# Reading the interface between a minibinder and a dGTPase

The surface covered by this 88-residue minibinder belongs to a dGTPase from Actinomycetes, possibly a single domain of it. It consists of strands bearing hydrophobic side chains and lysines, bordered by one loop with a tryptophan and another with a tyrosine.

Target sequence: MEERMAKAAGPAAVRERVRAFALGLPGAVEEFPWGESVIKVNKKVFVFLGVDDGSHPLGVTLKLKDPEAHAHALTSPGARPAGYGLGKSGWVQVPLEEPAAPPAELLCDWAEESYRVIAPKKLIAELDGA

Starting binder: QEILELRKYLSPAYGGNSPIVLEIVRILLQNPGGDVYEILKKKYPDEMQDLIEQALLLMYIFRRKEKRKKKKKKKKKKKKKKKKKKKQ

Modelled complex:
């Protein structure tokens, strides 16, 4: 019933799939600064998920340094470089509430890319099967 | 006050009382909405880039909290009682 209600594929469901995927990466932990979800590895944020309480549009913010992935993320509807100039270091804000927002699978690929940029090499090796 | 809040979330990785963290927060407070990353990047060596980025992300998240508080106060005042002057 609830899944078929729909918004199983809606922005909240997409956000939850990204969250669950990111938390499955080695050493990932979630924190809630001021009530908003961030996921960290080695004490550094690699995914910002915001809060699903209606106060802001849902979105995902993550760091993409591979030029192809970065450009691809910026083509998402409403996507923009992160503020304060952070876009210059690879941070992109990707809205989830657009009709043509990226699918969860692609967002999870980008979350893993962000993790690989930020995580220590030991944990990346663990992710790769070592 | 904002320094204390940011320090809470930076301390595990970066020592929230570090003079560098305090200076980053001060610059952030003095340059709202500007390209603060470039200012900080020019001032600090490359080894500090992760700290700078993490502090900026946390400030962004903190400012979202402040915006939520202002929206709730505005709704309670029924629509324009006062500062309803629509600044944007």
């Amino acid at each position: 019933m609830e899944e078929r209600m729909a918004k199983a594929a809606g922005p909240a469901a997409v956000r939850e799939r990204v969250r669950a995927f990111a938390l499955g990466l080695p050493g990932a932990v979630e924190e809630f600064p001021w009530g908003e979800s961030v996921i960290k590895v080695n004490k550094k944020v690699f995914v910002f998920l915001g809060v699903d309480d209606g106060s802001h549009p849902l979105g995902v913010t993550l760091k993409l340094k591979d030029p192809e992935a970065h450009a691809h993320a910026l083509t998402s509807p409403g996507a923009r470089p992160a503020g304060y100039g952070l876009g210059k270091s690879g941070w992109v804000q990707v809205p989830l509430e657009e009709p043509a927002a990226p699918p969860a699978e692609l967002l999870c690929d980008w979350a893993e890319e962000s993790y690989r940029v930020i995580a220590p090499k030991k944990l990346i090796a663990e992710l790769d099967g070592a | 006050q904002e320094i204390l809040e940011l320090r809470k979330y930076l301390s595990p990785a970066y020592g929230g009382n570090s003079p560098i963290v305090l200076e980053i927060v001060r610059i952030l407070l003095q340059n709202p909405g500007g390209d603060v990353y470039e200012i900080l990047k020019k001032k600090y060596p490359d080894e500090m880039q992760d700290l700078i980025e993490q502090a900026l992300l946390l400030m962004y998240i903190f400012r979202r909290k402040e915006k939520r508080k202002k929206k709730k106060k505005k709704k309670k005042k029924k629509k324009k009682k006062k500062k309803k002057k629509k600044k944007q």

Every structure and binding outcome described here is computed rather than measured. Each trial alters the best design so far, called the template, and is compared with it. All changes are in the binder.

## The long fourth helix and a loop at the rim

Q: Binder Arg64, on helix 4, forms a salt bridge with target Glu36 and rests against Phe48 and His56. How would binding shift with R64H?

A: It is predicted to weaken. Histidine keeps the same neighbours and hydrogen-bonds to target Glu36, but it is shorter and mostly uncharged, so the missing salt bridge may contribute.

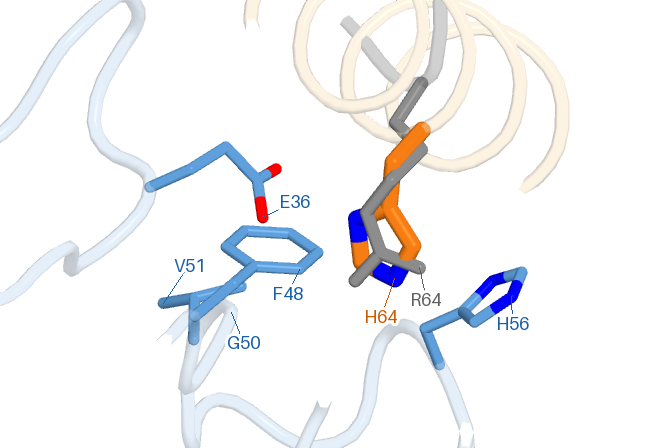
R64H beside target Glu36, Phe48 and His56, with the old side chain gray, the new one orange and target residues blue. These views use one predicted model apiece and draw its polar contacts as dashes; only those that persist from model to model count as bonds in the text.

Q: Binder Gln54 lies against target Lys44 and Val45 and hydrogen-bonds to the Val45 backbone. Is Q54L a help, a hindrance or neither?

A: A large hindrance, by prediction. Leucine only grazes target Lys43 and Val45. Without an amide it cannot bond to the strand's backbone, which probably removes an anchor for the helix.

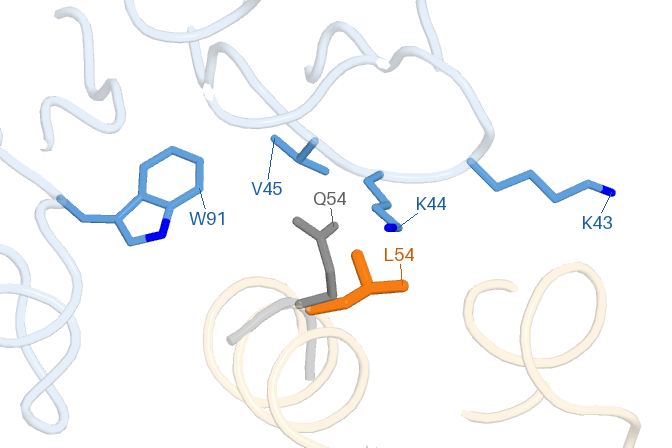
Q54L with target Lys43, Lys44, Val45 and Trp91.

Q: Binder Pro12, in a loop, touches target Lys43 and bonds to it through its own backbone. Is P12E favourable?

A: It is modelled as neutral, and the template stays. Glutamate finds no lasting partner, while binder Tyr9 makes new hydrogen bonds to target Glu31 and Lys40. This rim seems able to trade one set of contacts for another.

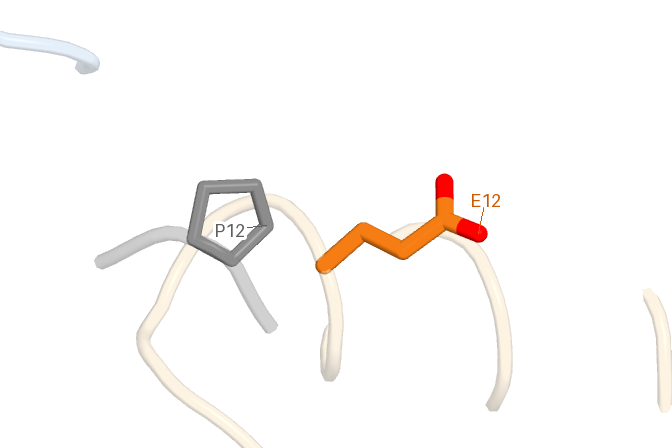
P12E, with the old binder laid onto the new pose and no target residue near enough to draw.

Q: Binder Arg64 still pairs with target Glu36, beside Phe48 and His56. Which label fits R64Y: beneficial, detrimental or neutral?

A: Detrimental to predicted binding. Tyrosine stays against target Phe48 and His56 and hydrogen-bonds to Gln93, but leaves Glu36. The new bond apparently does not repay the lost charge pair.

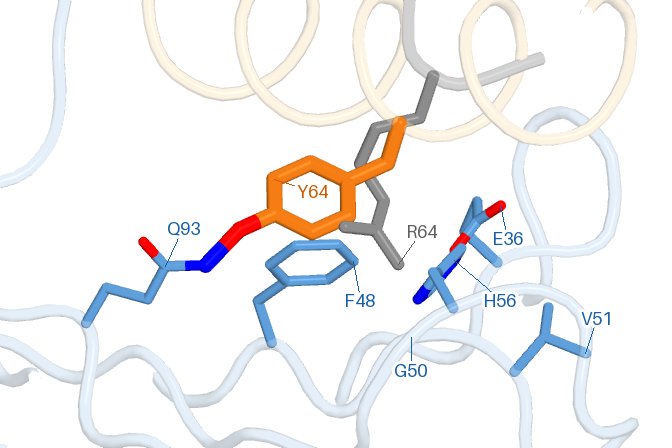
R64Y with target Glu36, Phe48, His56 and Gln93.

## The centre, around target Tyr84 and Trp91

Q: Binder Leu28, on helix 2, has no persistent target contact, while binder Tyr60 meets target Phe48 and Tyr84 and hydrogen-bonds to Gln93. Do L28A and Y60L together improve complementarity?

A: Yes, predicted binding improves, and both enter the template. Binder Ala28 now touches target Tyr84, and Leu60 sits against target Gly83 and Tyr84. Smaller side chains may let this target loop nestle closer, though neither change can be credited alone.

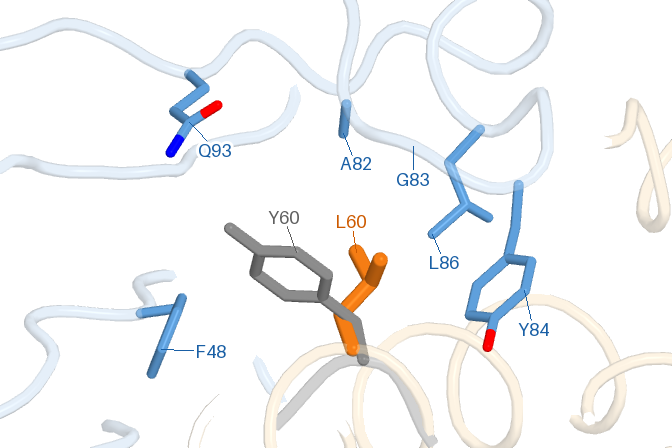
Y60L with target Phe48, Gly83, Tyr84 and Gln93.

Q: Binder Glu53 forms a salt bridge with target Lys63, hydrogen-bonds to Trp91 and touches Leu86 and Ser89. Binder Gln54 holds the backbone of target Val45. True or false: E53Y with Q54R would cost binding.

A: True, and the predicted loss is large. The binder can no longer be placed reliably, so its new contacts are unknown. Two bulky replacements plausibly disrupt a closely fitted polar network, but their effects cannot be separated.

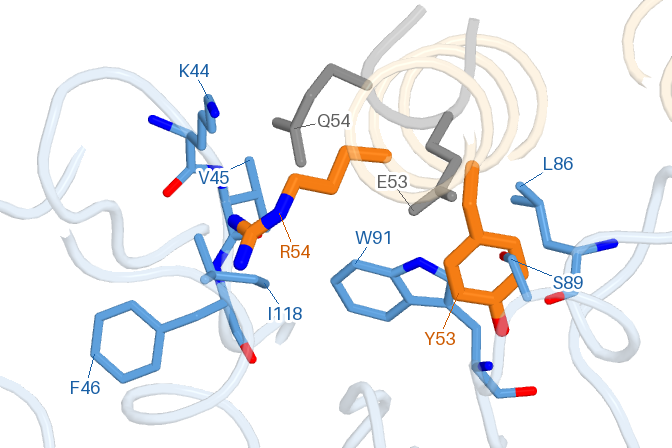
E53Y and Q54R laid onto the earlier design's pose, with target Lys44, Val45, Leu86, Ser89 and Trp91.

Q: Binder Met59 leans on target Tyr84. How would binding shift with M59F?

A: It is expected to stay about level, so methionine remains. Phenylalanine meets the same tyrosine, suggesting that a ring offers nothing here beyond what a flexible nonpolar chain supplies.

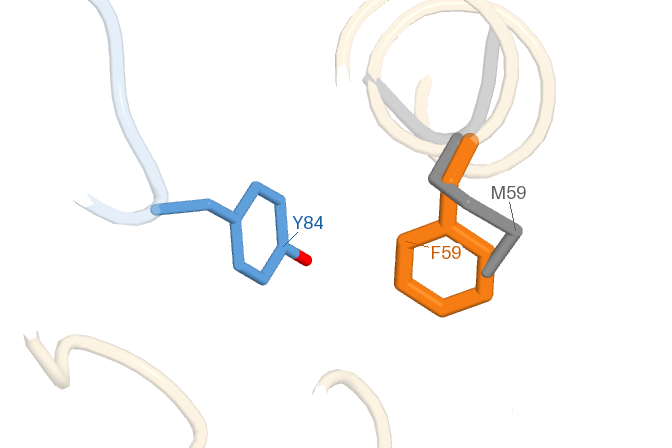
M59F beside target Tyr84.

Q: Binder Leu57 sits among target Val45, Leu86 and Trp91. What is the verdict on L57V: help, hindrance or neither?

A: A help, by prediction, and it joins the template. Valine keeps target Val45 and Trp91, while binder Tyr37 picks up target Leu86 and binder Tyr14 gains a bond to the backbone of target Lys43. The shorter side chain may let its surroundings settle closer.

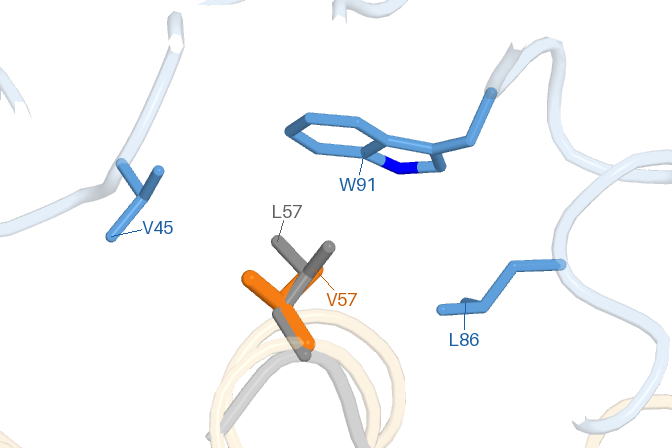
L57V with target Val45, Leu86 and Trp91.

## The flanks, at target Trp34, Glu36 and Lys88

Q: Binder Phe62 touches target Trp34. Binder Arg64 pairs with target Glu36, contacts Phe48 and His56, and now has a backbone hydrogen bond with His56. Is F62L with R64H favourable?

A: The pair is computed to be neutral and is not kept. Leucine still reaches target Trp34, and histidine hydrogen-bonds to target Glu36 and His56. Those bonds might offset the lost salt bridge in this combination.

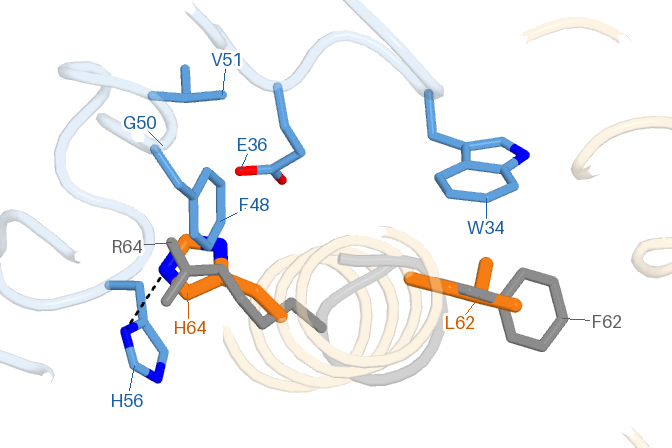
R64H and F62L with target Trp34, Glu36, Phe48 and His56.

Q: Binder Asp35, in a loop, forms a salt bridge with target Lys88, and binder Phe62 rests on target Trp34. Is D35S with F62L beneficial, detrimental or neutral?

A: Detrimental, according to the prediction. Serine loses target Lys88 and merely brushes Tyr84 and Gly85, while leucine keeps target Trp34. The broken charge pair is a plausible cause, although D35S is not tested alone.

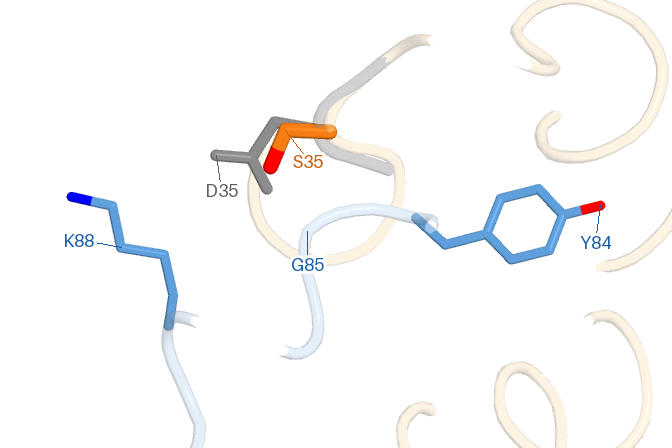
D35S with target Tyr84, Gly85 and Lys88.

Q: In the present template, binder Arg64 engages target Glu36, Phe48 and His56. Does R64H by itself improve complementarity?

A: No, predicted binding worsens greatly. A hydrogen bond replaces the salt bridge to target Glu36, no bond forms to His56, and binder Tyr14 loses target Lys43 and Lys44. Histidine seems an unreliable substitute whose cost depends on its surroundings. The contacts do not fully explain why it fares better alongside F62L.

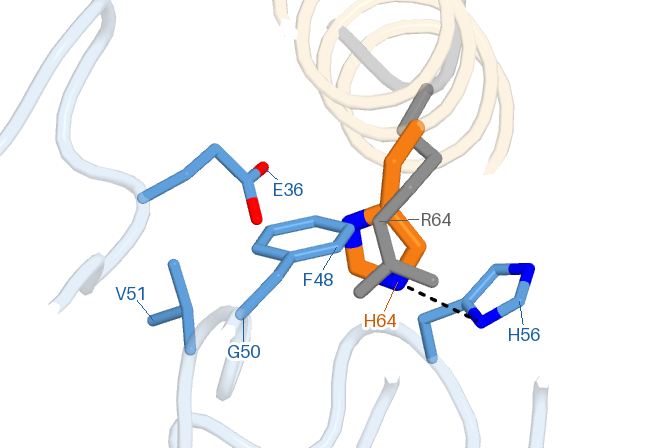
R64H with target Glu36, Phe48 and His56.

Q: Binder Leu60 fits against target Gly83, Tyr84 and Leu86, and binder Arg64 pairs with target Glu36. True or false: L60Y with R64Y would cost binding.

A: True, with a large modelled loss. Binder Tyr60 spreads over target Phe48, Ala82, Gly83 and Tyr84 but leaves Leu86. Binder Tyr64 gives up target Glu36 for a bond to Gln93. Lost charge and added bulk may both matter, in unknown shares.

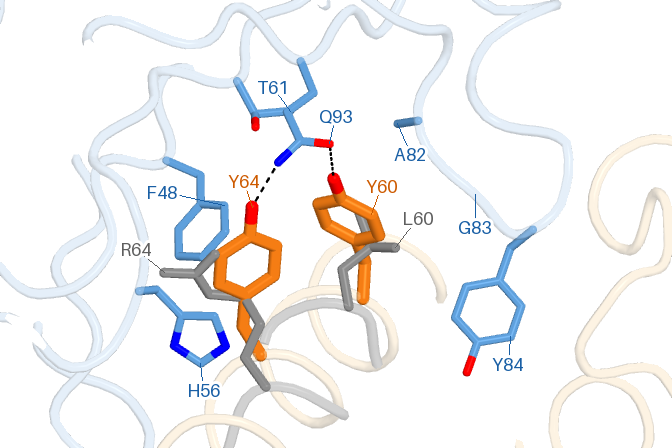
L60Y and R64Y with target Phe48, His56, Tyr84 and Gln93.

## The target loops carrying Pro33 and Tyr84

Q: Binder Leu58 rests on target Pro33. How would binding shift with L58M?

A: It is expected to weaken. Methionine touches the same proline, so the local contacts give no explanation. Binder Tyr14 loses its bond to target Lys43 and binder Tyr37 leaves target Leu86, hinting that the longer chain alters how the binder sits.

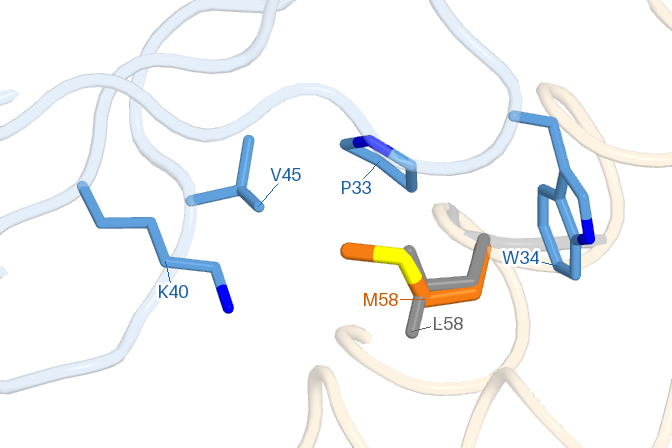
L58M with target Pro33, Trp34, Lys40 and Val45.

Q: Binder Val36, on helix 3, touches target Tyr84, and their backbones share a hydrogen bond. Is V36I a help, a hindrance or neither?

A: A predicted hindrance. Isoleucine keeps both interactions, but binder Asp35 fits less closely against target Lys88, and binder Tyr37 loses target Leu86. The extra carbon may nudge these neighbours out of place.

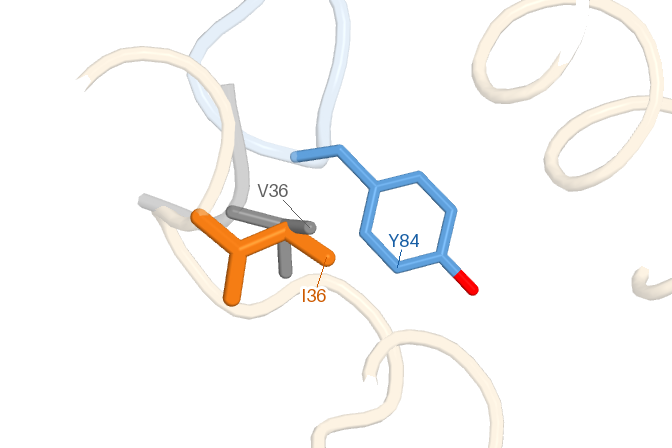
V36I beside target Tyr84.

Q: Binder Leu60 covers target Gly83, Tyr84 and Leu86. Is L60E a favourable change?

A: No, it is computed to be unfavourable. Glutamate retains only target Tyr84. A carboxylate is costly to remove from water, and this largely nonpolar patch probably offers it little in return.

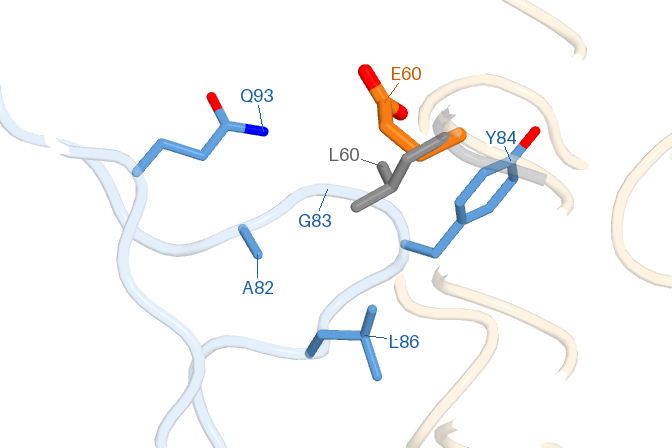
L60E with target Gly83, Tyr84 and Leu86.

## The edges, at target Lys88 and His56

Q: Binder Glu38, initially paired with target Lys88, only skims it in the present template. Which label fits E38S: beneficial, detrimental or neutral?

A: Neutral, by prediction, so glutamate stays. Serine hydrogen-bonds to target Lys88. Binder Asp35 already supplies that lysine with an opposite charge, which may make a second acid dispensable.

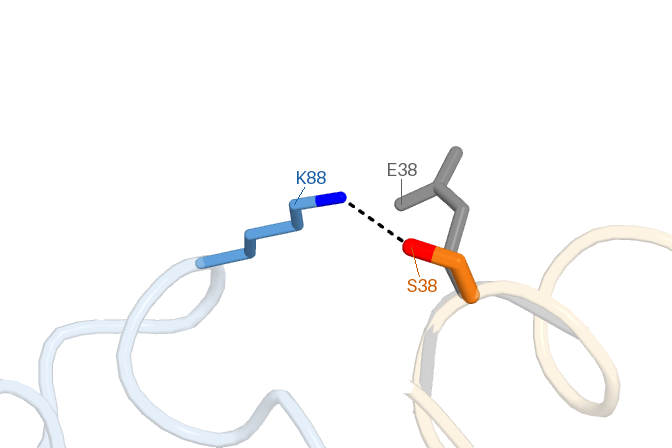
E38S beside target Lys88.

Q: Binder Lys67, farther along helix 4, lies against target His56. Does K67H improve complementarity?

A: No, modelled binding is essentially unchanged, and lysine stays. Histidine touches the same target residue, so this contact seems not to depend on lysine's charge or length.

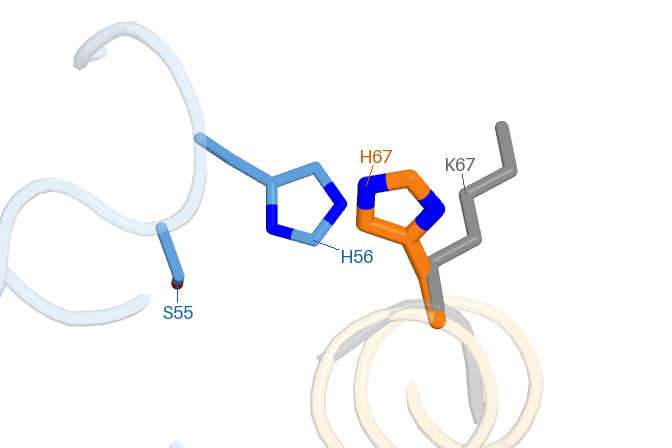
K67H with target Ser55 and His56.

## The whole interface

The best design carries L28A, Y60L and L57V. It is predicted to bind far better than the starting binder, and its interface is modelled with confidence.

Final binder: QEILELRKYLSPAYGGNSPIVLEIVRIALQNPGGDVYEILKKKYPDEMQDLIEQALVLMLIFRRKEKRKKKKKKKKKKKKKKKKKKKQ

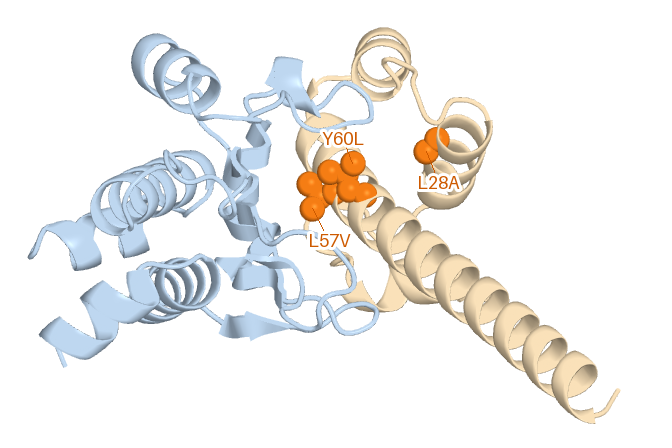
The final complex, with the target pale blue, the binder pale orange and the side chains that differ from the start as orange spheres.

At the centre, the predictions favour compact nonpolar side chains: valine at binder position 57 against target Val45 and Trp91, and leucine at 60 together with alanine at 28 around target Tyr84. Shape appears to matter as well as hydrophobicity, since binder Val36 and Leu58 both do better than close chemical relatives.

Around that centre, they favour matched polar partners. These are binder Gln54 for the backbone of target Val45, and binder Arg64 for target Glu36. Acids at binder positions 53 and 35, facing target Lys63 and Lys88, also look worth keeping, though that evidence comes from paired changes. Binder positions 12, 38, 59 and 67 each tolerate the one substitution tried, without gain.

The predictions argue against adding bulk at binder position 36, placing an acid at 60, removing the amide at 54, or exchanging the arginine at 64 for a ring that cannot keep its salt bridge.